# A minibinder for SdhE, mutation by mutation

Our target is SdhE from Sulfuricella, an assembly factor that helps attach FAD to succinate dehydrogenase.

Here is the target sequence: MISEEENSVGDLTPCPSPLTHHSRIRWDCRRGMLELDIVLARFMEQNFERLTQQEVEAFKELLAYSDPDLWGLLQSTDTGVDDNVRKVLLLLRQY

And here is our starting 65-residue minibinder: QNYYSYYSSKDMEELRDRLIKLVRKGDKKRAKEYARETRARYIRRGGAESRRNIAIIDRVYKLLQ

The two are predicted to dock like this:
Amino acid sequence: MISEEENSVGDLTPCPSPLTHHSRIRWDCRRGMLELDIVLARFMEQNFERLTQQEVEAFKELLAYSDPDLWGLLQSTDTGVDDNVRKVLLLLRQY
Amino acid sequence: QNYYSYYSSKDMEELRDRLIKLVRKGDKKRAKEYARETRARYIRRGGAESRRNIAIIDRVYKLLQ
């Protein structure tokens, strides 16, 4: 089932489930900070399968940050980030 | 290899693995209990490294609420 907000123009291949395609994302959720491990485990369990494709790409960008930088983003206000990144940060902050 | 208990980071790795498993199950009660048990071990051990790990566990405890 494709996401209603994702638009894969010209893509003729079958669209497999998001979880099957995203093993790298699950790997990148293993961090060197316990706080991040908890936040990411909860996010993957509760939010990940409902993300749009643009939100998945924003999440992948966030996972490329270092642990201190990612933790700092989660603790700060969302000034100067695009809407997809802001949405994902709001979901990561859900407790 | 190392014959001494230089595995203080190993205790935190075991805490991480256990907490992730319990969080995935939605078992906040057991997660908090295990975090408290690990914290108590660091209190008994003492020292600067243990104080840093206790601070981490305390922040994680807030996330488990």

The site combines the target's hydrophobic L34, I38 and V39 with acidic E35 and D37 and several arginines. The binder meets it with its first and third helices. Every structure and binding outcome we discuss comes from computation, not experiment. We compare each variant with the parent sequence, meaning the best design up to that point.

## 1. R16L, L19T and V60L

On the matter of R16L, L19T and V60L, predicted binding suffers badly. In the parent, all three binder residues touch target L34, and R16 forms a salt bridge with target D37. The variant has no reliable pose, so we cannot single out a cause.

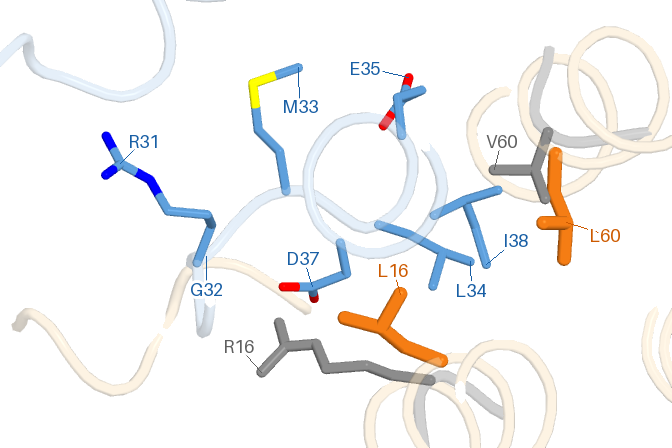
R16L and V60L overlaid on the parent pose near target L34, E35 and D37, with old side chains gray, new ones orange and target residues blue. In every panel, a dashed line is a polar contact in that particular model; only those that persist from model to model count as bonds in the text.

## 2. I20V and K28R

The I20V, K28R variant is expected to bind more strongly than the parent. The smaller valine still rests against target D37. Binder R28 reaches target R42 despite their like charges, whereas the lysine had no lasting contact, and binder R24 now meets target A41. The broader contact may explain the gain, and we carry both mutations forward.

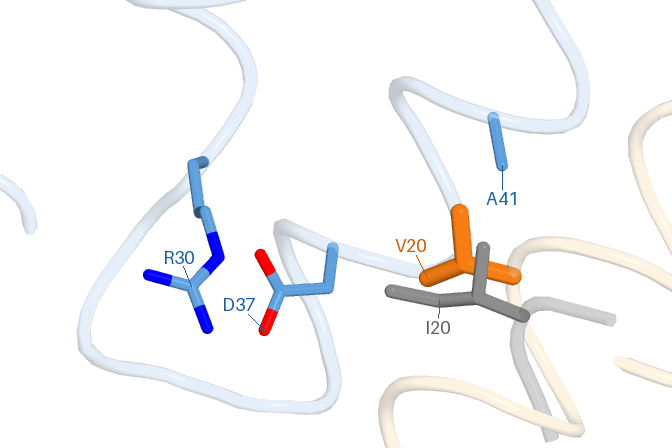
I20V beside target R30, D37 and A41.

## 3. Y6M and R16N

The Y6M, N16 combination made by Y6M and R16N loses much of its predicted affinity. Binder position 6 stays off the target. N16 still touches target L34 but trades the salt bridge with target D37 for a hydrogen bond. That trade may matter, though neither mutation is tested alone.

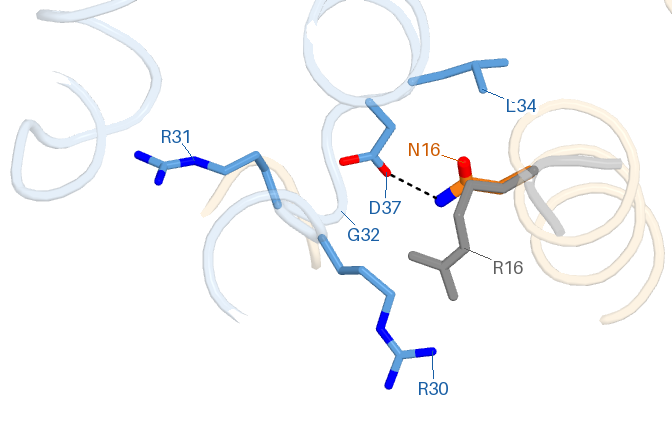
R16N near target R30, L34 and D37.

## 4. E13D

With E13D introduced, computed affinity holds steady. Neither acid makes a lasting contact with the target, which probably explains the tolerance. We keep the parent.

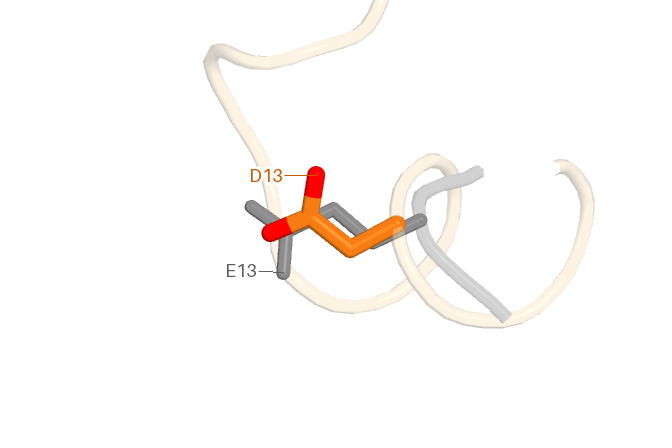
E13D, with no target residue close enough to draw.

## 5. R16F and K25L

The R16F, K25L variant is modelled as a far weaker binder than the parent. No dependable pose emerges. Binder K25 had no regular target contact, so we might suspect the bulky ring placed beside target D37, but the two mutations remain confounded.

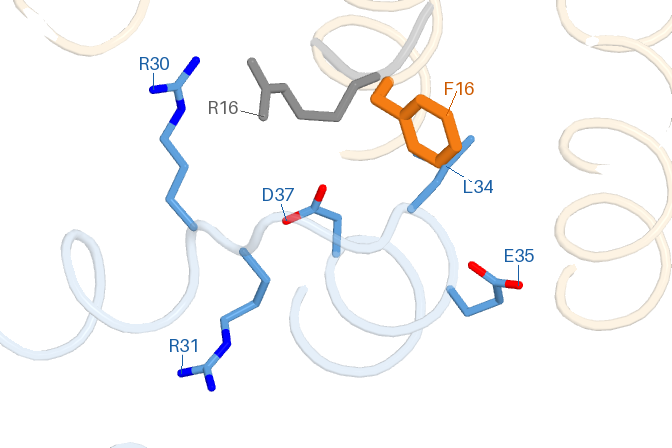
R16F overlaid on the parent pose near target R30, L34 and D37.

## 6. R16N and V23L

For R16N with V23L, predicted binding suffers severely. Binder N16 hydrogen-bonds to target D37 and the backbone of target G32, while position 23 shifts from target A41 and R42 to I38. The binder's amino-terminal end gains contacts, but its I56 leaves target L34 and its V60 leaves target E35. Perhaps the binder settles into a poorer fit.

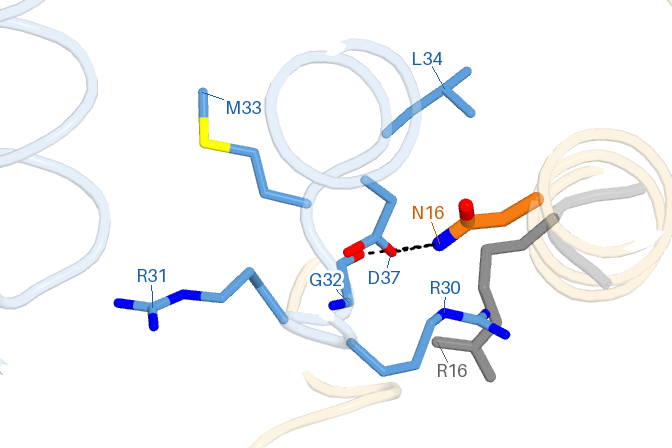
R16N beside target G32, L34 and D37.

## 7. Y7W and L15N

The Y7W, L15N variant is expected to bind much more weakly than the parent. Binder Y7 lay against target L34, hydrogen-bonding to its backbone and to target D37; tryptophan contacts only target M33. Polar N15 gives up the leucine's light touch on target L34. Both mutations uncover that hydrophobic residue, a plausible shared cost.

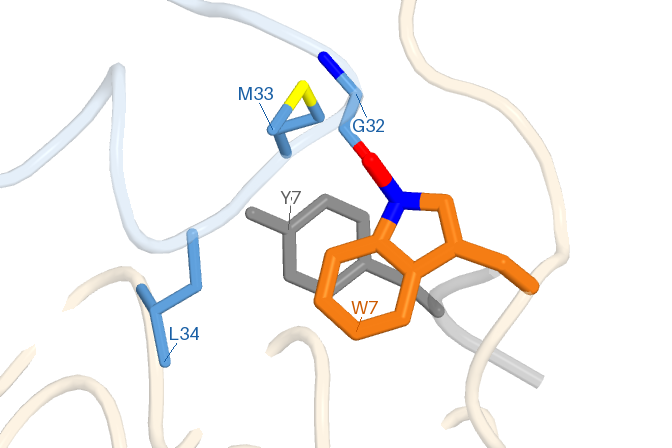
Y7W near target G32, M33 and L34, with the parent overlaid on the new pose.

## 8. R59D

The R59D variant suffers a large loss of predicted affinity. Binder R59 forms a salt bridge with target E35, and aspartate puts a negative charge there instead. Attraction presumably becomes repulsion.

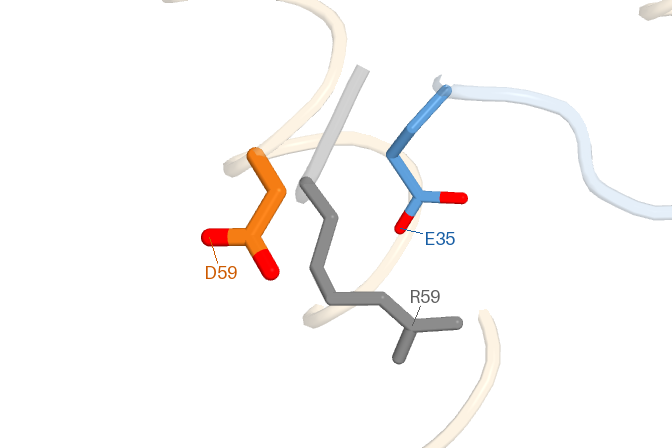
R59D opposite target E35.

## 9. R59F

With R59F introduced, computed affinity falls, though less than with aspartate. The ring lies against target E35 and W71, but this apparently cannot replace the salt bridge. Notice the order facing this target acid: positive is best, then neutral, then negative.

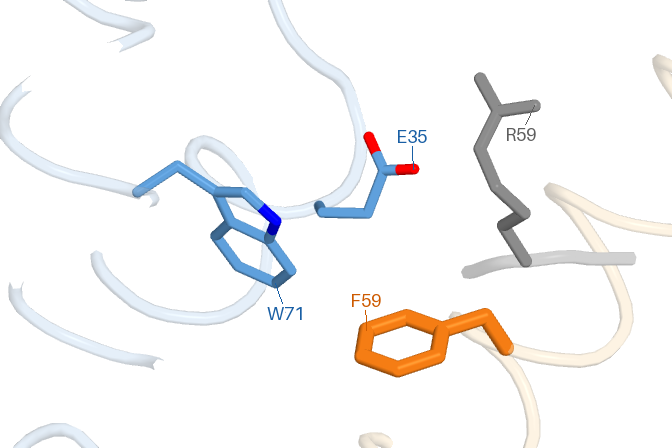
R59F beside target E35 and W71.

## 10. V60A

The V60A variant is predicted to bind about as well as the parent. Alanine keeps contact with target L34 and releases target E35. Binder L19 moves from target I38 to L34 and binder R59 presses against target E35, which may compensate. The salt bridge from binder R16 also disappears without a net penalty. We retain valine.

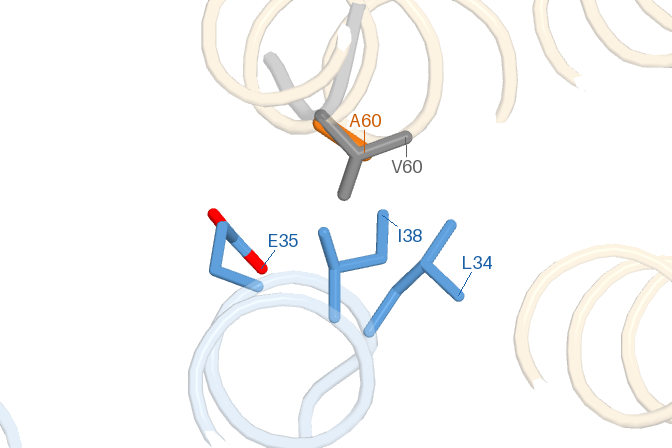
V60A near target L34, E35 and I38.

## 11. K21P

As for K21P, predicted binding improves. Neither residue holds a contact with the target, and binder R16 loses its bridge to target D37, so the contacts do not explain the gain. Proline usually disrupts helices and might reshape this one, but that is conjecture. This variant becomes the parent.

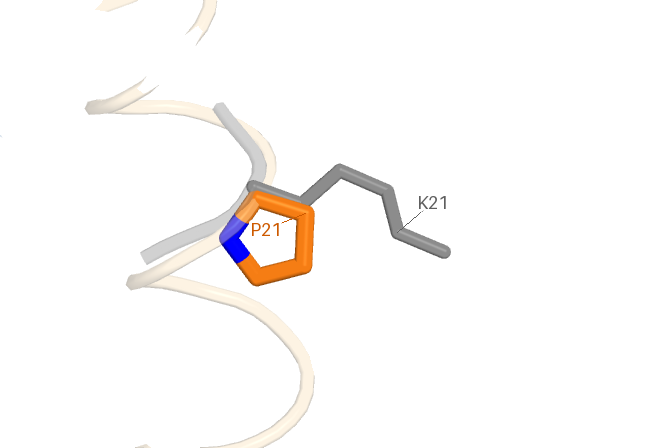
K21P, with no target residue within drawing range.

## 12. R16G, V23I and R24D

The R16G, V23I, R24D variant is expected to bind more strongly than the parent. Binder position 24 switches from a like charge near target R26 to a salt bridge with it. I23 adds target I38 to its contacts with A41 and R42.

Binder R16 was by now only resting on target L34, and glycine just grazes that residue and target R30. Meanwhile binder D17 bridges to target R30, and binder V20 lies against it. Removing the arginine may let the helix approach this basic patch, so R16 is dispensable in this setting. We carry all three mutations forward without crediting any one.

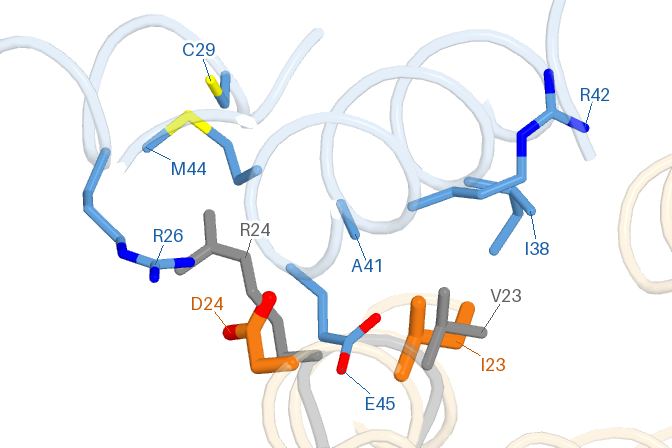
V23I and R24D near target R26, I38, A41 and R42.

## 13. V20A

The V20A variant loses a great deal of predicted affinity. Valine sits against target R30 and D37, whereas the alanine variant finds no reliable pose. Since isoleucine also made contact here, a single methyl group is probably too small to fill the space.

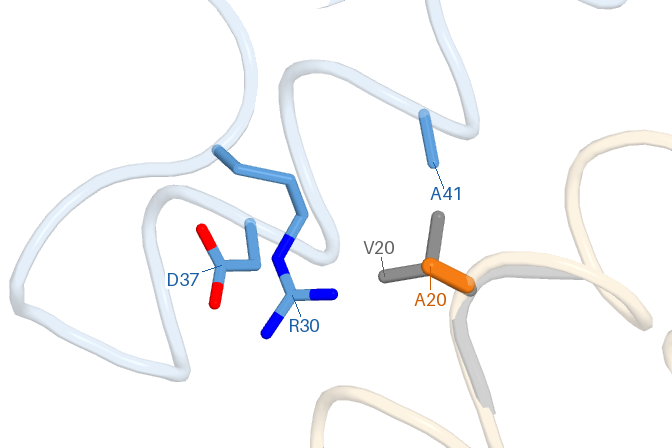
V20A overlaid on the parent pose near target R30, D37 and A41.

## 14. Y6T and L63D

With Y6T and L63D introduced, computed affinity falls sharply. No trustworthy pose remains. In the parent, binder Y6 touches target M33, and binder L63 nestles against target E35 and V39. An aspartate between an acid and a hydrophobic residue looks unfavorable, although this pair cannot prove it responsible.

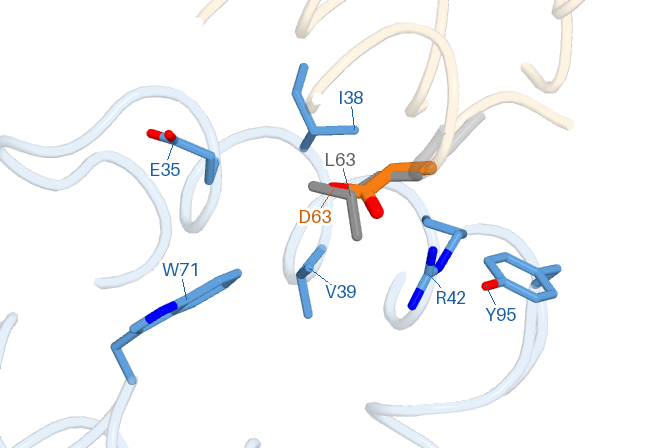
L63D overlaid on the parent pose near target E35, V39 and R42.

## 15. L15F

The L15F variant is modelled as a much weaker binder than the parent. Phenylalanine still touches target L34, but binder V20 leaves target R30 and binder D24 loses its bridge to target R26. The larger ring may lever the first helix out of place.

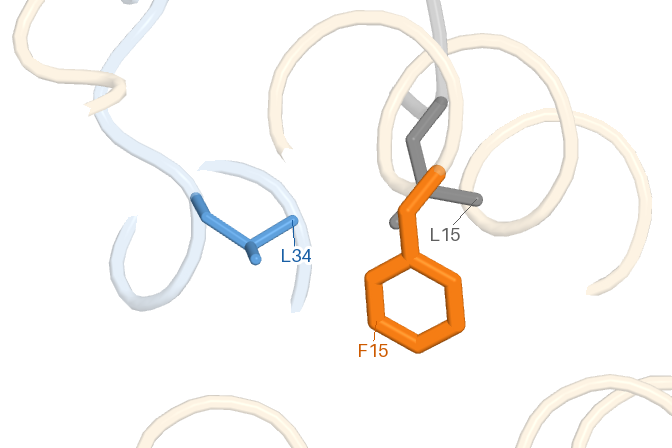
L15F beside target L34.

## 16. Y6F

On the matter of Y6F, predicted binding is essentially unaffected. The ring moves from target M33 to target P68, suggesting that neither the hydroxyl nor that particular contact matters much. The parent stays.

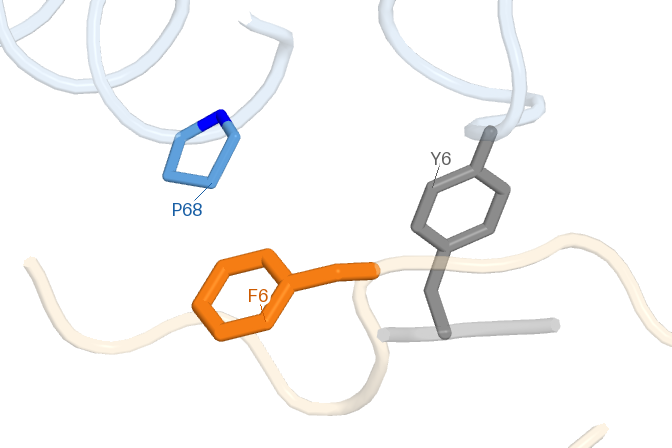
Y6F near target P68, with the parent overlaid on the new pose.

## 17. Y6H

The Y6H variant is expected to bind on par with the parent. Histidine loses the contact with target M33 and makes no lasting replacement, so this binder loop position seems to contribute little directly. We keep tyrosine.

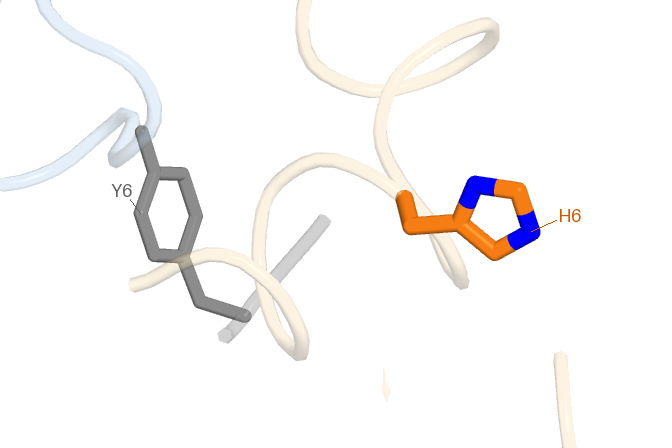
Y6H with the parent overlaid on the new pose and no target residue close enough to draw.

## What this target wants

Our best design is variant 12, carrying R16G, I20V, K21P, V23I, R24D and K28R. It has a confidently modelled interface and is predicted to bind far better than the start.

Here is its sequence: QNYYSYYSSKDMEELGDRLVPLIDKGDRKRAKEYARETRARYIRRGGAESRRNIAIIDRVYKLLQ

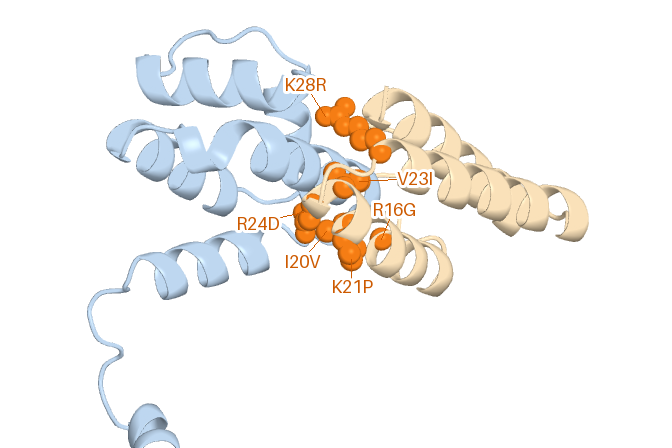
The final complex, with the target pale blue, the binder pale orange and side chains that differ from the start as orange spheres.

The predictions favor aliphatic side chains over the target's hydrophobic stretch. Binder L15, I56 and V60 cover target L34; binder L19, I23, V60 and L64 meet target I38; and binder L63 covers target V39. Size matters locally: position 15 prefers leucine to phenylalanine and position 20 prefers valine to alanine, while position 60 tolerates alanine.

Around that patch, they favor complementary charges: arginine at binder position 59 for target E35, and acids at 17 and 24 for target R30 and R26. The support for R59 is direct, while the acidic pairings appear in a combined change, as does glycine at 16. Binder P21 helps for reasons we cannot see, and positions 6 and 13 tolerate the substitutions tried alone.

Finally, the predictions argue against an acid or a neutral ring at binder position 59. More tentatively, because these come with other mutations, they discourage polar residues at 15, 19 and 63, and leucine, phenylalanine or asparagine at 16.